# Substitutions in a minibinder for a Clostridium specificity domain protein

The target is the type I restriction modification DNA specificity domain protein from Clostridium.

Target sequence: MDINCETCYLYQIADINLSSRTLKETTEINNSYKLIDESCIDIFKQKIINTKPVGNSNMLYENVNIARKGDIIFSLKQNFIKGELCAALIEEDNILVPNNSFALIIPKNKSKSDDLMFLLKDDYVISQIKPLDTGSNYFNITVKELNNILIPTQT

Starting binder sequence: MLSKKEQLAELKKEFEEASEKVYEEAQEAYKEAREHGKSLEAAREQAMKSNQKVPLEYERKVREVAAQ

Structure prediction before any mutation:
């Protein structure tokens, strides 16, 4: 019997900030790479609406993850006073993501990426995250905390 | 006797109220930790554990209504 309401921890269905996704050398960067920051995300659509050229930004190499289509970027600096989640589904490869601003959530099953993005904005998940917002500081959410969020799977 | 739709709406309201209470308690714990010069880490960990009880209870009750 399939149970569509079973819950699991996020770490059981996704990996966050895998070391294999860390940019290791600037020589890996070429013209196909694009950079994002928070201004590139439409928080109402949870989509990337713009990207920035890497250009002379090679100095970002130590704090950058490489995102691929089907990954989810999740802001570590959420502001839930207004109740809006800053996260987005990655729709193309070769997206560079600052790891001090975003967690890179890598679904273990890429065919479920859209479902996971939808679930992350559900009140079930948001209610677990909101109380972690301390109101004024550098990070509202750590990767450890994010890994331990309960996700209702197979809804 | 309430319909399934009415029971689910009542559960949603209870979930929202309980979630707000836990949020408020977490904010008060952060304020107290700051006032006593303590790390926020313990308060955040407790907030995470307390917060997870609310959605788990909600999901359990929703499943009970759905199984009627």
């Amino acid at each position: 019997m399939d149970i569509n309401c079973e819950t699991c921890y996020l770490y059981q269905i996704a990996d966050i900030n895998l070391s294999s996704r860390t940019l290791k050398e600037t020589t890996e960067i070429n013209n196909s790479y694009k950079l994002i920051d928070e201004s590139c995300i439409d928080i109402f659509k949870q989509k990337i609406i713009n990207t920035k050229p890497v250009g002379n930004s090679n100095m970002l190499y130590e704090n950058v993850n490489i995102a691929r289509k089907g990954d989810i970027i999740f802001s570590l600096k959420q502001n839930f006073i207004k109740g809006e989640l800053c996260a987005a589904l990655i729709e193309e490869d070769n997206i560079l993501v600052p790891n001090n601003s975003f967690a890179l959530i890598i679904p273990k099953n890429k065919s479920k990426s859209d479902d996971l993005m939808f679930l992350l904005k559900d009140d079930y998940v948001i209610s677990q995250i909101k109380p972690l917002d301390t109101g004024s500081n550098y990070f509202n959410i750590t990767v450890k905390e994010l890994n331990n969020i309960l996700i209702p799977t197979q809804t | 006797m309430l319909s399934k739709k009415e029971q689910l709406a009542e559960l949603k309201k209870e979930f929202e109220e309980a979630s707000e209470k836990v949020y408020e308690e977490a904010q008060e714990a952060y304020k107290e930790a700051r006032e006593h010069g303590k790390s926020l880490e313990a308060a955040r960990e407790q907030a995470m554990k307390s917060n997870q009880k609310v959605p788990l209870e909600y999901e359990r009750k929703v499943r009970e209504v759905a199984a009627q």

All structures here are predictions, and every change in binding is computed from them rather than measured.

## Round 1

Problem: How does P55V, in the binder's second helix, compare with the starting sequence?

Solution: The calculation rates them about equally. Valine keeps proline's contacts with target Y124 and Q128 and also reaches L150. Meanwhile, binder F15 loses touch with target D123, and binder Q52 loses its hydrogen bond to target Q128, so gains and losses may cancel. The start remains the parent sequence, on which further substitutions are made.

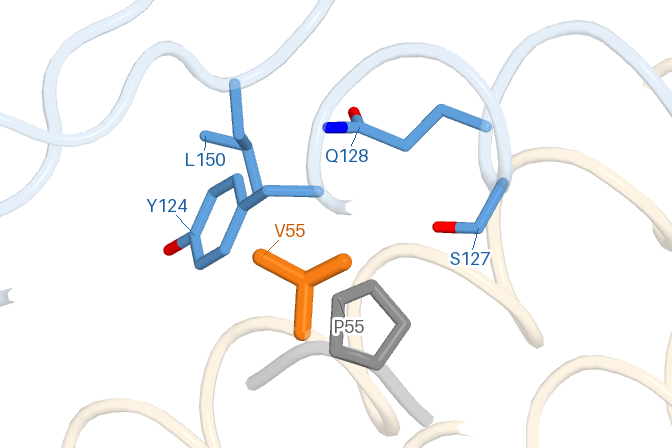
P55V beside target Y124, Q128 and L150, with the old side chain gray, the new one orange and target residues blue. These views use one predicted model apiece and draw its polar contacts as dashes; only those that persist from model to model count as bonds in the text.

## Round 2

Problem: What happens when the second helix takes R44E and A47F together?

Solution: The pair is disfavored and dropped. Binder R44 normally forms a salt bridge with target E145, hydrogen bonds to the backbone of L132 and N140, and rests against T134. Binder A47 only grazes target P131 and L132. The variant cannot be placed reliably. Charge repulsion from glutamate or crowding by phenylalanine could be responsible.

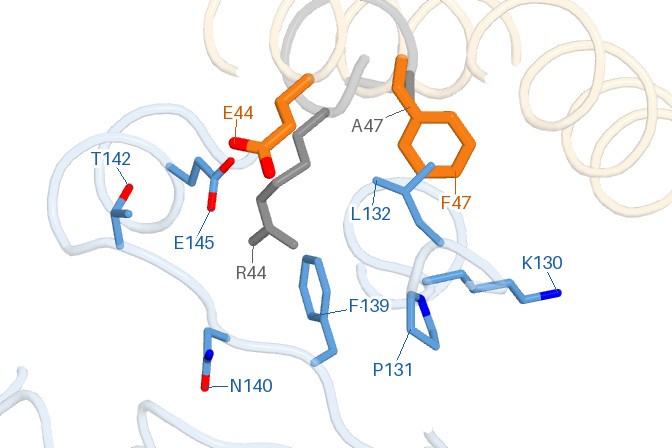
R44E and A47F near target P131, L132, N140 and E145.

## Round 3

Problem: How do R44H and M48K, a turn apart on the second helix, fare?

Solution: The calculation strongly disfavors them, and the parent sequence stands. No dependable binding arrangement emerges. Histidine, shorter and mostly neutral, probably cannot reproduce arginine's salt bridge to target E145. Lysine brings a charge where binder M48 lies against target L132, N148 and I149, a largely nonpolar patch. Either change could be costly.

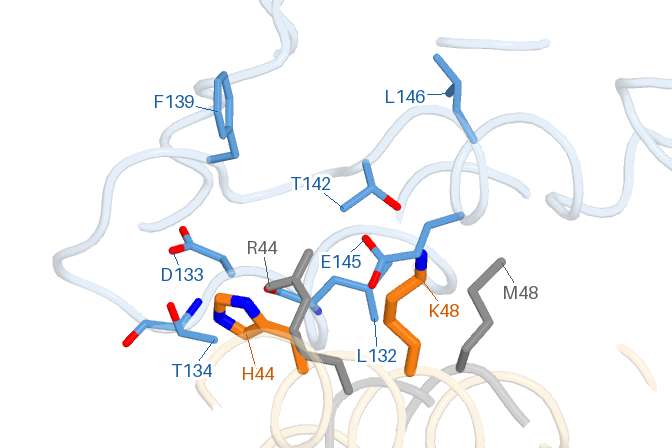
R44H and M48K, overlaid on the parent's pose, near target L132, T134 and E145.

## Round 4

Problem: What does E16L do in the binder's first helix?

Solution: It makes little difference to the calculation and is not kept. Binder E16 sits near the similarly negative target D123, and leucine replaces that pairing with an uncharged contact. Binder Q52 also loses its hydrogen bond to target Q128, which may offset any relief from repulsion.

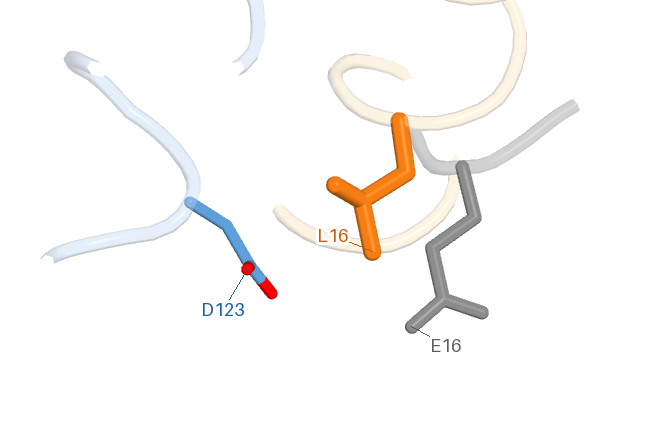
E16L beside target D123.

## Round 5

Problem: What follows from Q52H and E59Q in the second helix?

Solution: The pair is strongly favored by the calculation and enters the parent sequence. Binder H52 gives up glutamine's hydrogen bond to target Q128, retains the bond to the N148 backbone and the contact with L150, and adds contact with Y9. Binder E59 only brushes target C5 and Y124, whereas Q59 hydrogen bonds to the C5 backbone and to Y124. An amide can donate hydrogen bonds that a carboxylate cannot, which may help, but neither substitution is tested alone.

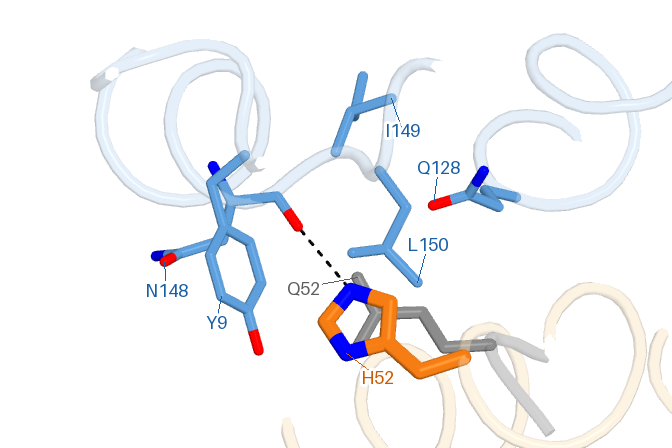
Q52H among target Y9, Q128, N148 and L150.

## Round 6

Problem: How does the second helix respond to Y58H?

Solution: The calculation disfavors it, so tyrosine stays. Binder Y58 leans on target M1, while histidine loses that contact and only skims target Y124. The smaller ring probably covers this surface less well.

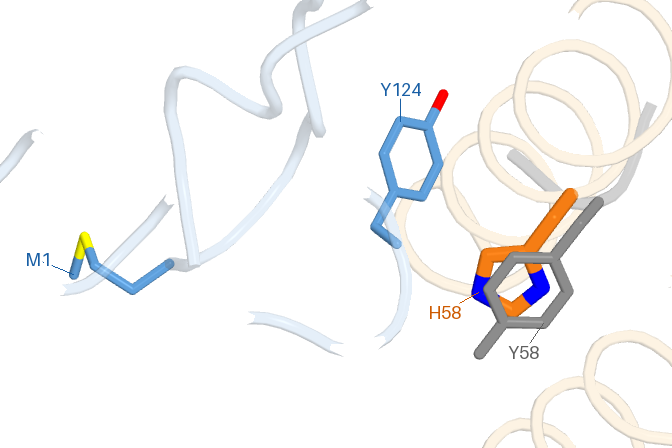
Y58H near target M1 and Y124.

## Round 7

Problem: What is the effect of Q27E in the first helix?

Solution: It is strongly disfavored and discarded. Binder Q27 hydrogen bonds to the backbone of target D133, and the variant's position on the target is uncertain. Glutamate has nearly the same shape, so the likely trouble is chemical: it removes a hydrogen bond donor and brings negative charge near an aspartate.

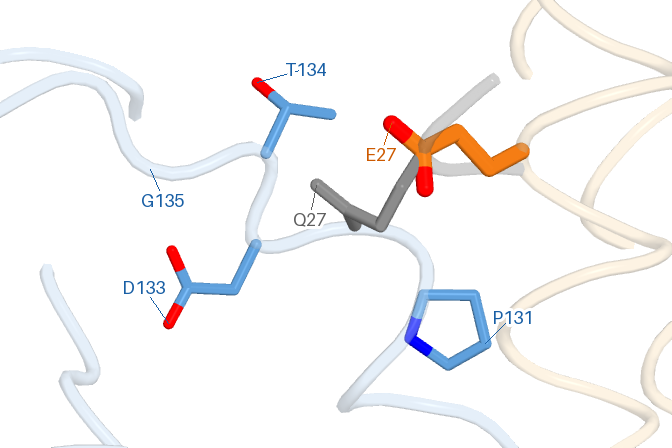
Q27E near target P131, D133, T134 and G135.

## Round 8

Problem: How does A26I in the first helix fare alongside M48Q and A66S in the second?

Solution: This set is heavily disfavored, leaving the parent sequence unchanged. Binder I26 touches target P131, as alanine does. Binder Q48 trades methionine's contact with target L132 for contact with E145 and a hydrogen bond to its backbone. Binder S66 loses alanine's contact with target I3 and finds no lasting partner. Lost nonpolar contact may outweigh the new bond, though the individual effects are unresolved.

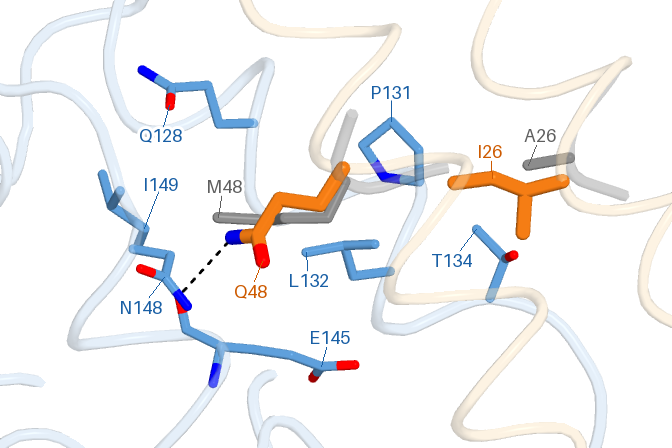
M48Q and A26I near target P131, L132 and E145.

## Round 9

Problem: What comes of combining M48I and Q59H in the second helix?

Solution: The calculation strongly disfavors the combination, and it is set aside. Binder I48 keeps contact with target L132 and adds E145, while binder L40 gains target F139. Binder H59 still meets target C5 and Y124, but without glutamine's hydrogen bonds. Their loss is a plausible cause, although branched isoleucine may also suit the helix less well than methionine.

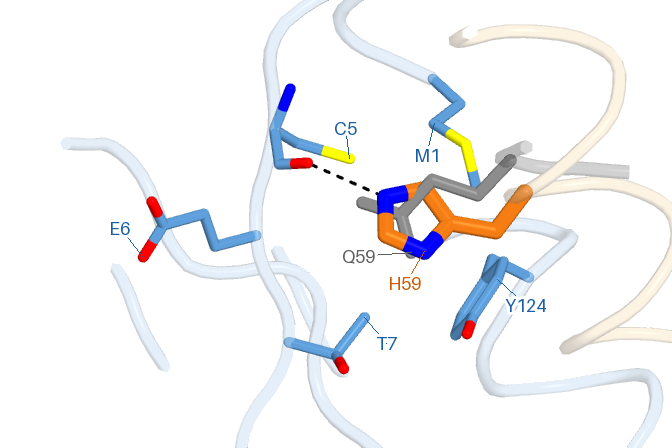
Q59H near target C5, E6, T7 and Y124.

## Round 10

Problem: What happens with R44Q, H52R and L56N, all on the second helix?

Solution: They are disfavored by a wide margin, and none is retained. With no trustworthy placement of the variant, only the old contacts offer clues. Glutamine lacks the charge that binder R44 offers target E145. Arginine replaces the binder H52 ring lying against target Y9 and L150, and asparagine makes binder position 56, another partner of target L150, polar. Any of these may contribute.

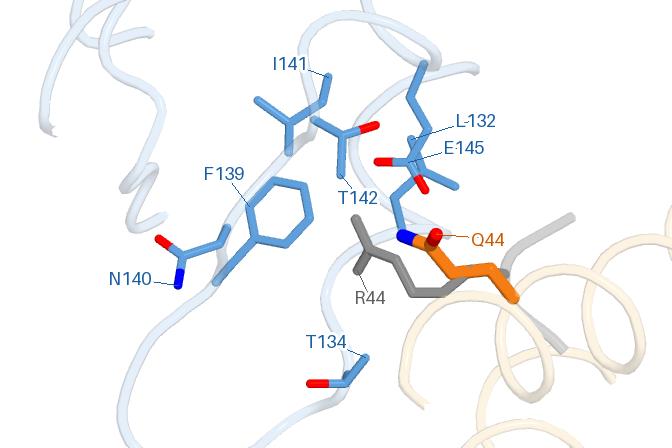
R44Q, superimposed on the parent's pose, near target L132, T134, N140 and E145.

## Round 11

Problem: How does Y23F in the first helix combine with M48Q and L56F in the second?

Solution: The result is strongly disfavored, so the parent sequence carries on. Binder Y23, M48 and L56 normally meet target K130, L132 and L150, respectively, but the new contacts cannot be assigned reliably. M48Q also appears in round 8, which casts suspicion on it without separating it from the lost hydroxyl at 23 or the added bulk at 56.

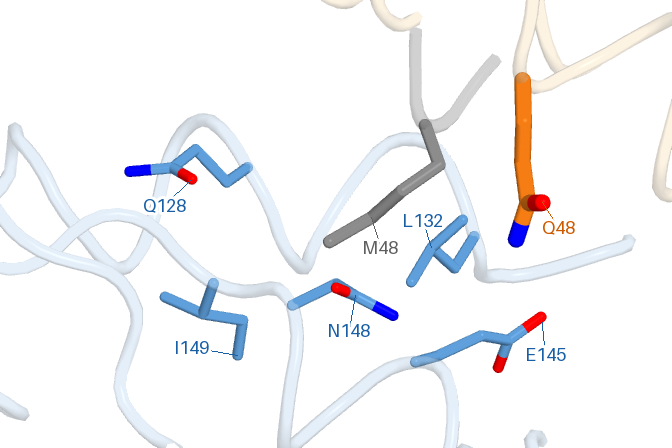
M48Q, overlaid on the parent's pose, near target L132, E145, N148 and I149.

## Round 12

Problem: What do F15M in the first helix and L40V in the second do together?

Solution: The calculation heavily disfavors them, and both are dropped. Binder F15 lies across target D123, Y124 and S127, and binder L40 meets target T134. The variant has no well-defined placement. Both replacements remain hydrophobic, suggesting that shape or reach matters at one or both sites.

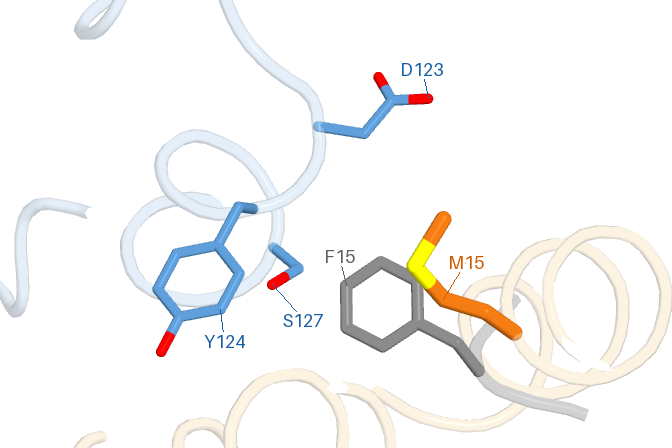
F15M, laid over the parent's pose, beside target D123, Y124 and S127.

## Round 13

Problem: How does S19Q, in the first helix, compare with the parent sequence?

Solution: It is strongly disfavored and is not adopted. Binder S19 makes only glancing contact with target S127, and where glutamine would sit is unclear. The contacts do not explain so large an effect. One possibility is that a longer polar side chain enters the interface without finding hydrogen bond partners.

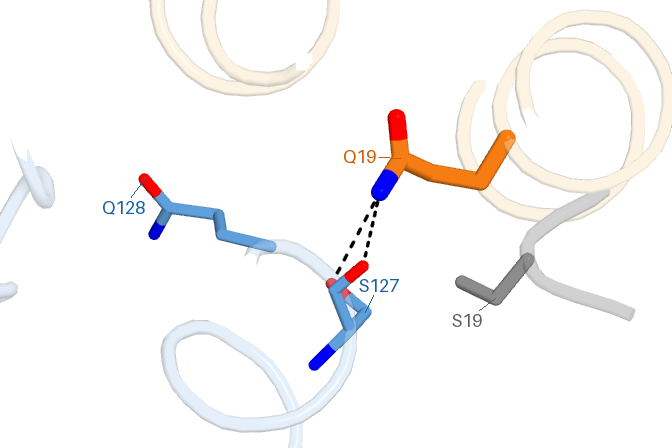
S19Q beside target S127 and Q128.

## Round 14

Problem: What is the outcome of F15S alone in the first helix?

Solution: The calculation strongly disfavors it, so phenylalanine remains. The altered complex is too uncertain to inspect, but small, polar serine is unlikely to cover target D123, Y124 and S127 as the ring does. Unlike round 12, this result belongs to binder position 15 alone.

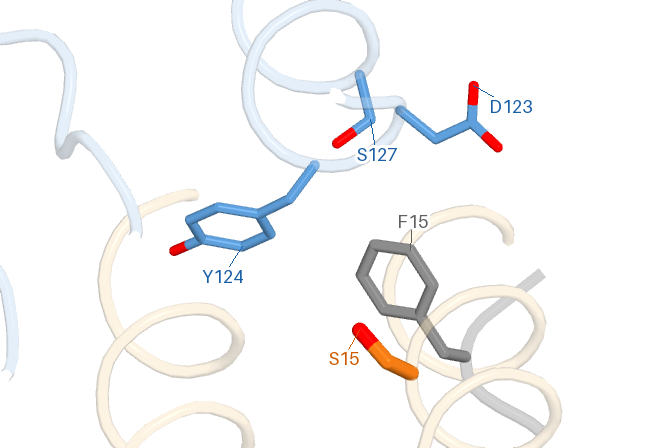
F15S beside target D123, Y124 and S127.

## Round 15

Problem: What follows from Y30A in the first helix with L40I and L56Q in the second?

Solution: The trio is heavily disfavored and discarded, with no reliable geometry predicted. Alanine removes the binder Y30 side chain, which hydrogen bonds to the backbone of target P131 and lies along P131, D133 and T134. The other substitutions reshape a partner of target T134 and make a partner of target L150 polar. Losing the tyrosine looks costly, but its share is unknown.

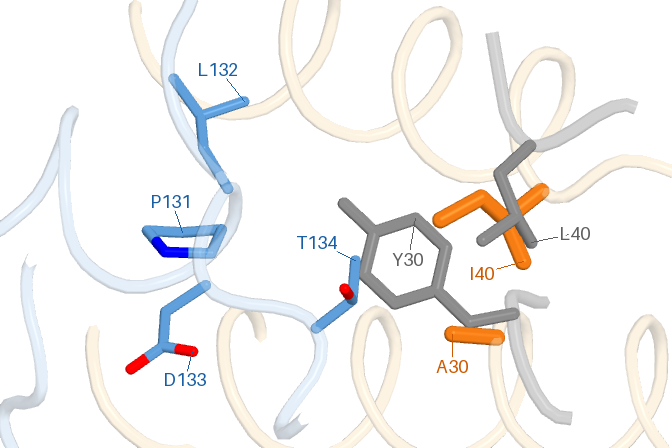
Y30A and L40I near target P131, L132, D133 and T134.

## Round 16

Problem: How does N51I fare in the second helix?

Solution: It is favored by the calculation and joins the parent sequence. Binder N51 touches target Q128 and hydrogen bonds to its backbone. Isoleucine forfeits the bond, keeps the contact and reaches target P131. Nonpolar contact with the proline ring appears to be worth more here than the hydrogen bond.

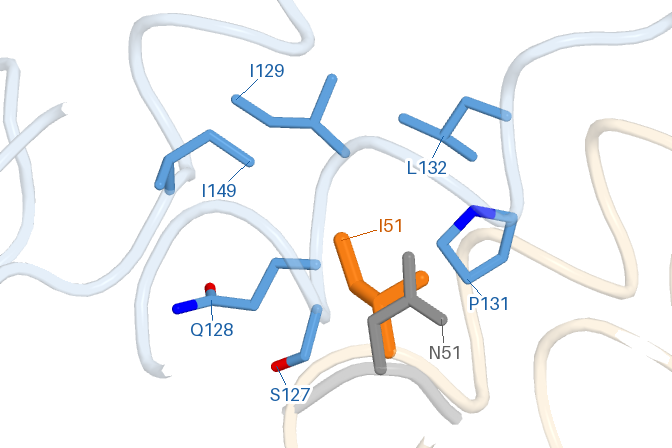
N51I near target Q128, P131 and L132.

## Round 17

Problem: What happens when E16L and S19M in the first helix accompany P55V in the second?

Solution: The calculation favors the set, and all three are kept. Binder L16 rests against target D123 in place of a like charge. Binder M19 settles against target S127 and Q128, where serine hardly reaches S127, and binder V55 adds target L150 to Y124 and Q128.

Elsewhere, binder Y23 gains target P131, and binder Q59 hydrogen bonds to the backbone of target N4. Binder F15 and M48 lose contact with target D123 and E145, respectively.

E16L and P55V each change little in the starting sequence, so S19M may drive the gain, but the substitutions could also cooperate or depend on the newer parent sequence. The contrast with S19Q suggests that position 19 accepts a long side chain if it is nonpolar.

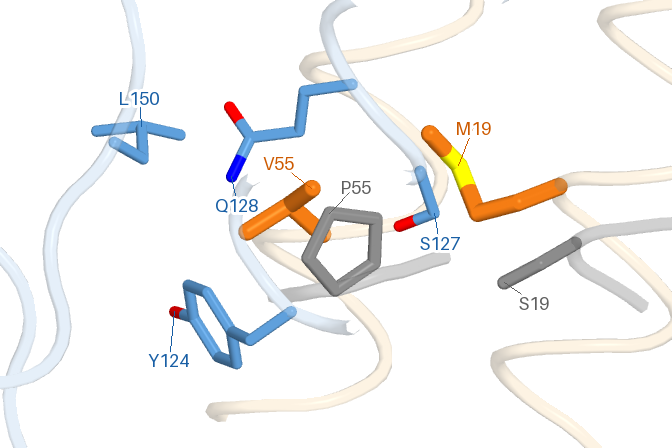
P55V and S19M near target Y124, S127, Q128 and L150.

## The resulting design

The best design overall comes from round 17 and carries E16L, S19M, N51I, Q52H, P55V and E59Q. The calculation strongly favors it over the start and predicts its interface with confidence.

Final binder sequence: MLSKKEQLAELKKEFLEAMEKVYEEAQEAYKEAREHGKSLEAAREQAMKSIHKVVLEYQRKVREVAAQ

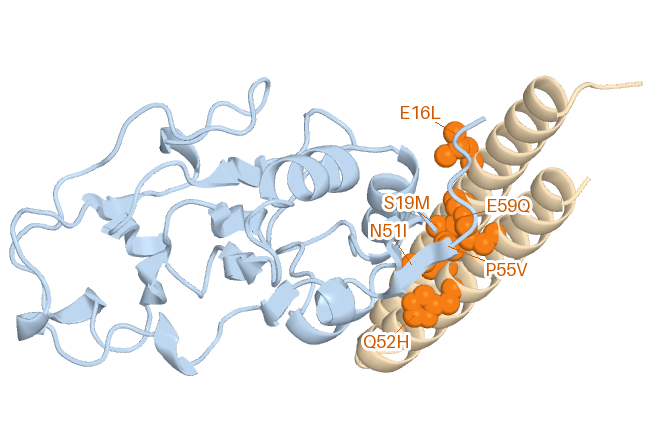
The whole final complex, with the target pale blue, the binder pale orange and side chains that differ from the start as orange spheres.

## What this target wants from a binder

The predictions favor keeping the binder's hydrogen bonds to the target backbone from P131 to T134, supplied by Q27, Y30, R34 and R44. Binder R44 also pairs its positive charge with target E145. Of these positions, only 27 is tested alone; 30 and 44 change only in combinations, and 34 is untested.

They also favor broad nonpolar coverage: aromatic binder F15 and Y58 against target Y124, binder I51 against target P131 and L132, and binder M48 against target L132 and I149. Binder L16, M19 and V55 are favored as a group, while binder L40 and L56 preserve contacts with target T134 and L150. Further along the second helix, the preferred pair is a histidine ring at 52, beside target N148 and L150, and a neutral amide at 59, bonding to target Y124 and the backbone of N4 and C5.

In the binder, the predictions argue against serine at 15, glutamine at 19, glutamate at 27 and histidine at 58. Combinations that replace Y30, L40, R44, M48 or L56 are also disfavored, even some that only exchange one hydrophobic side chain for another.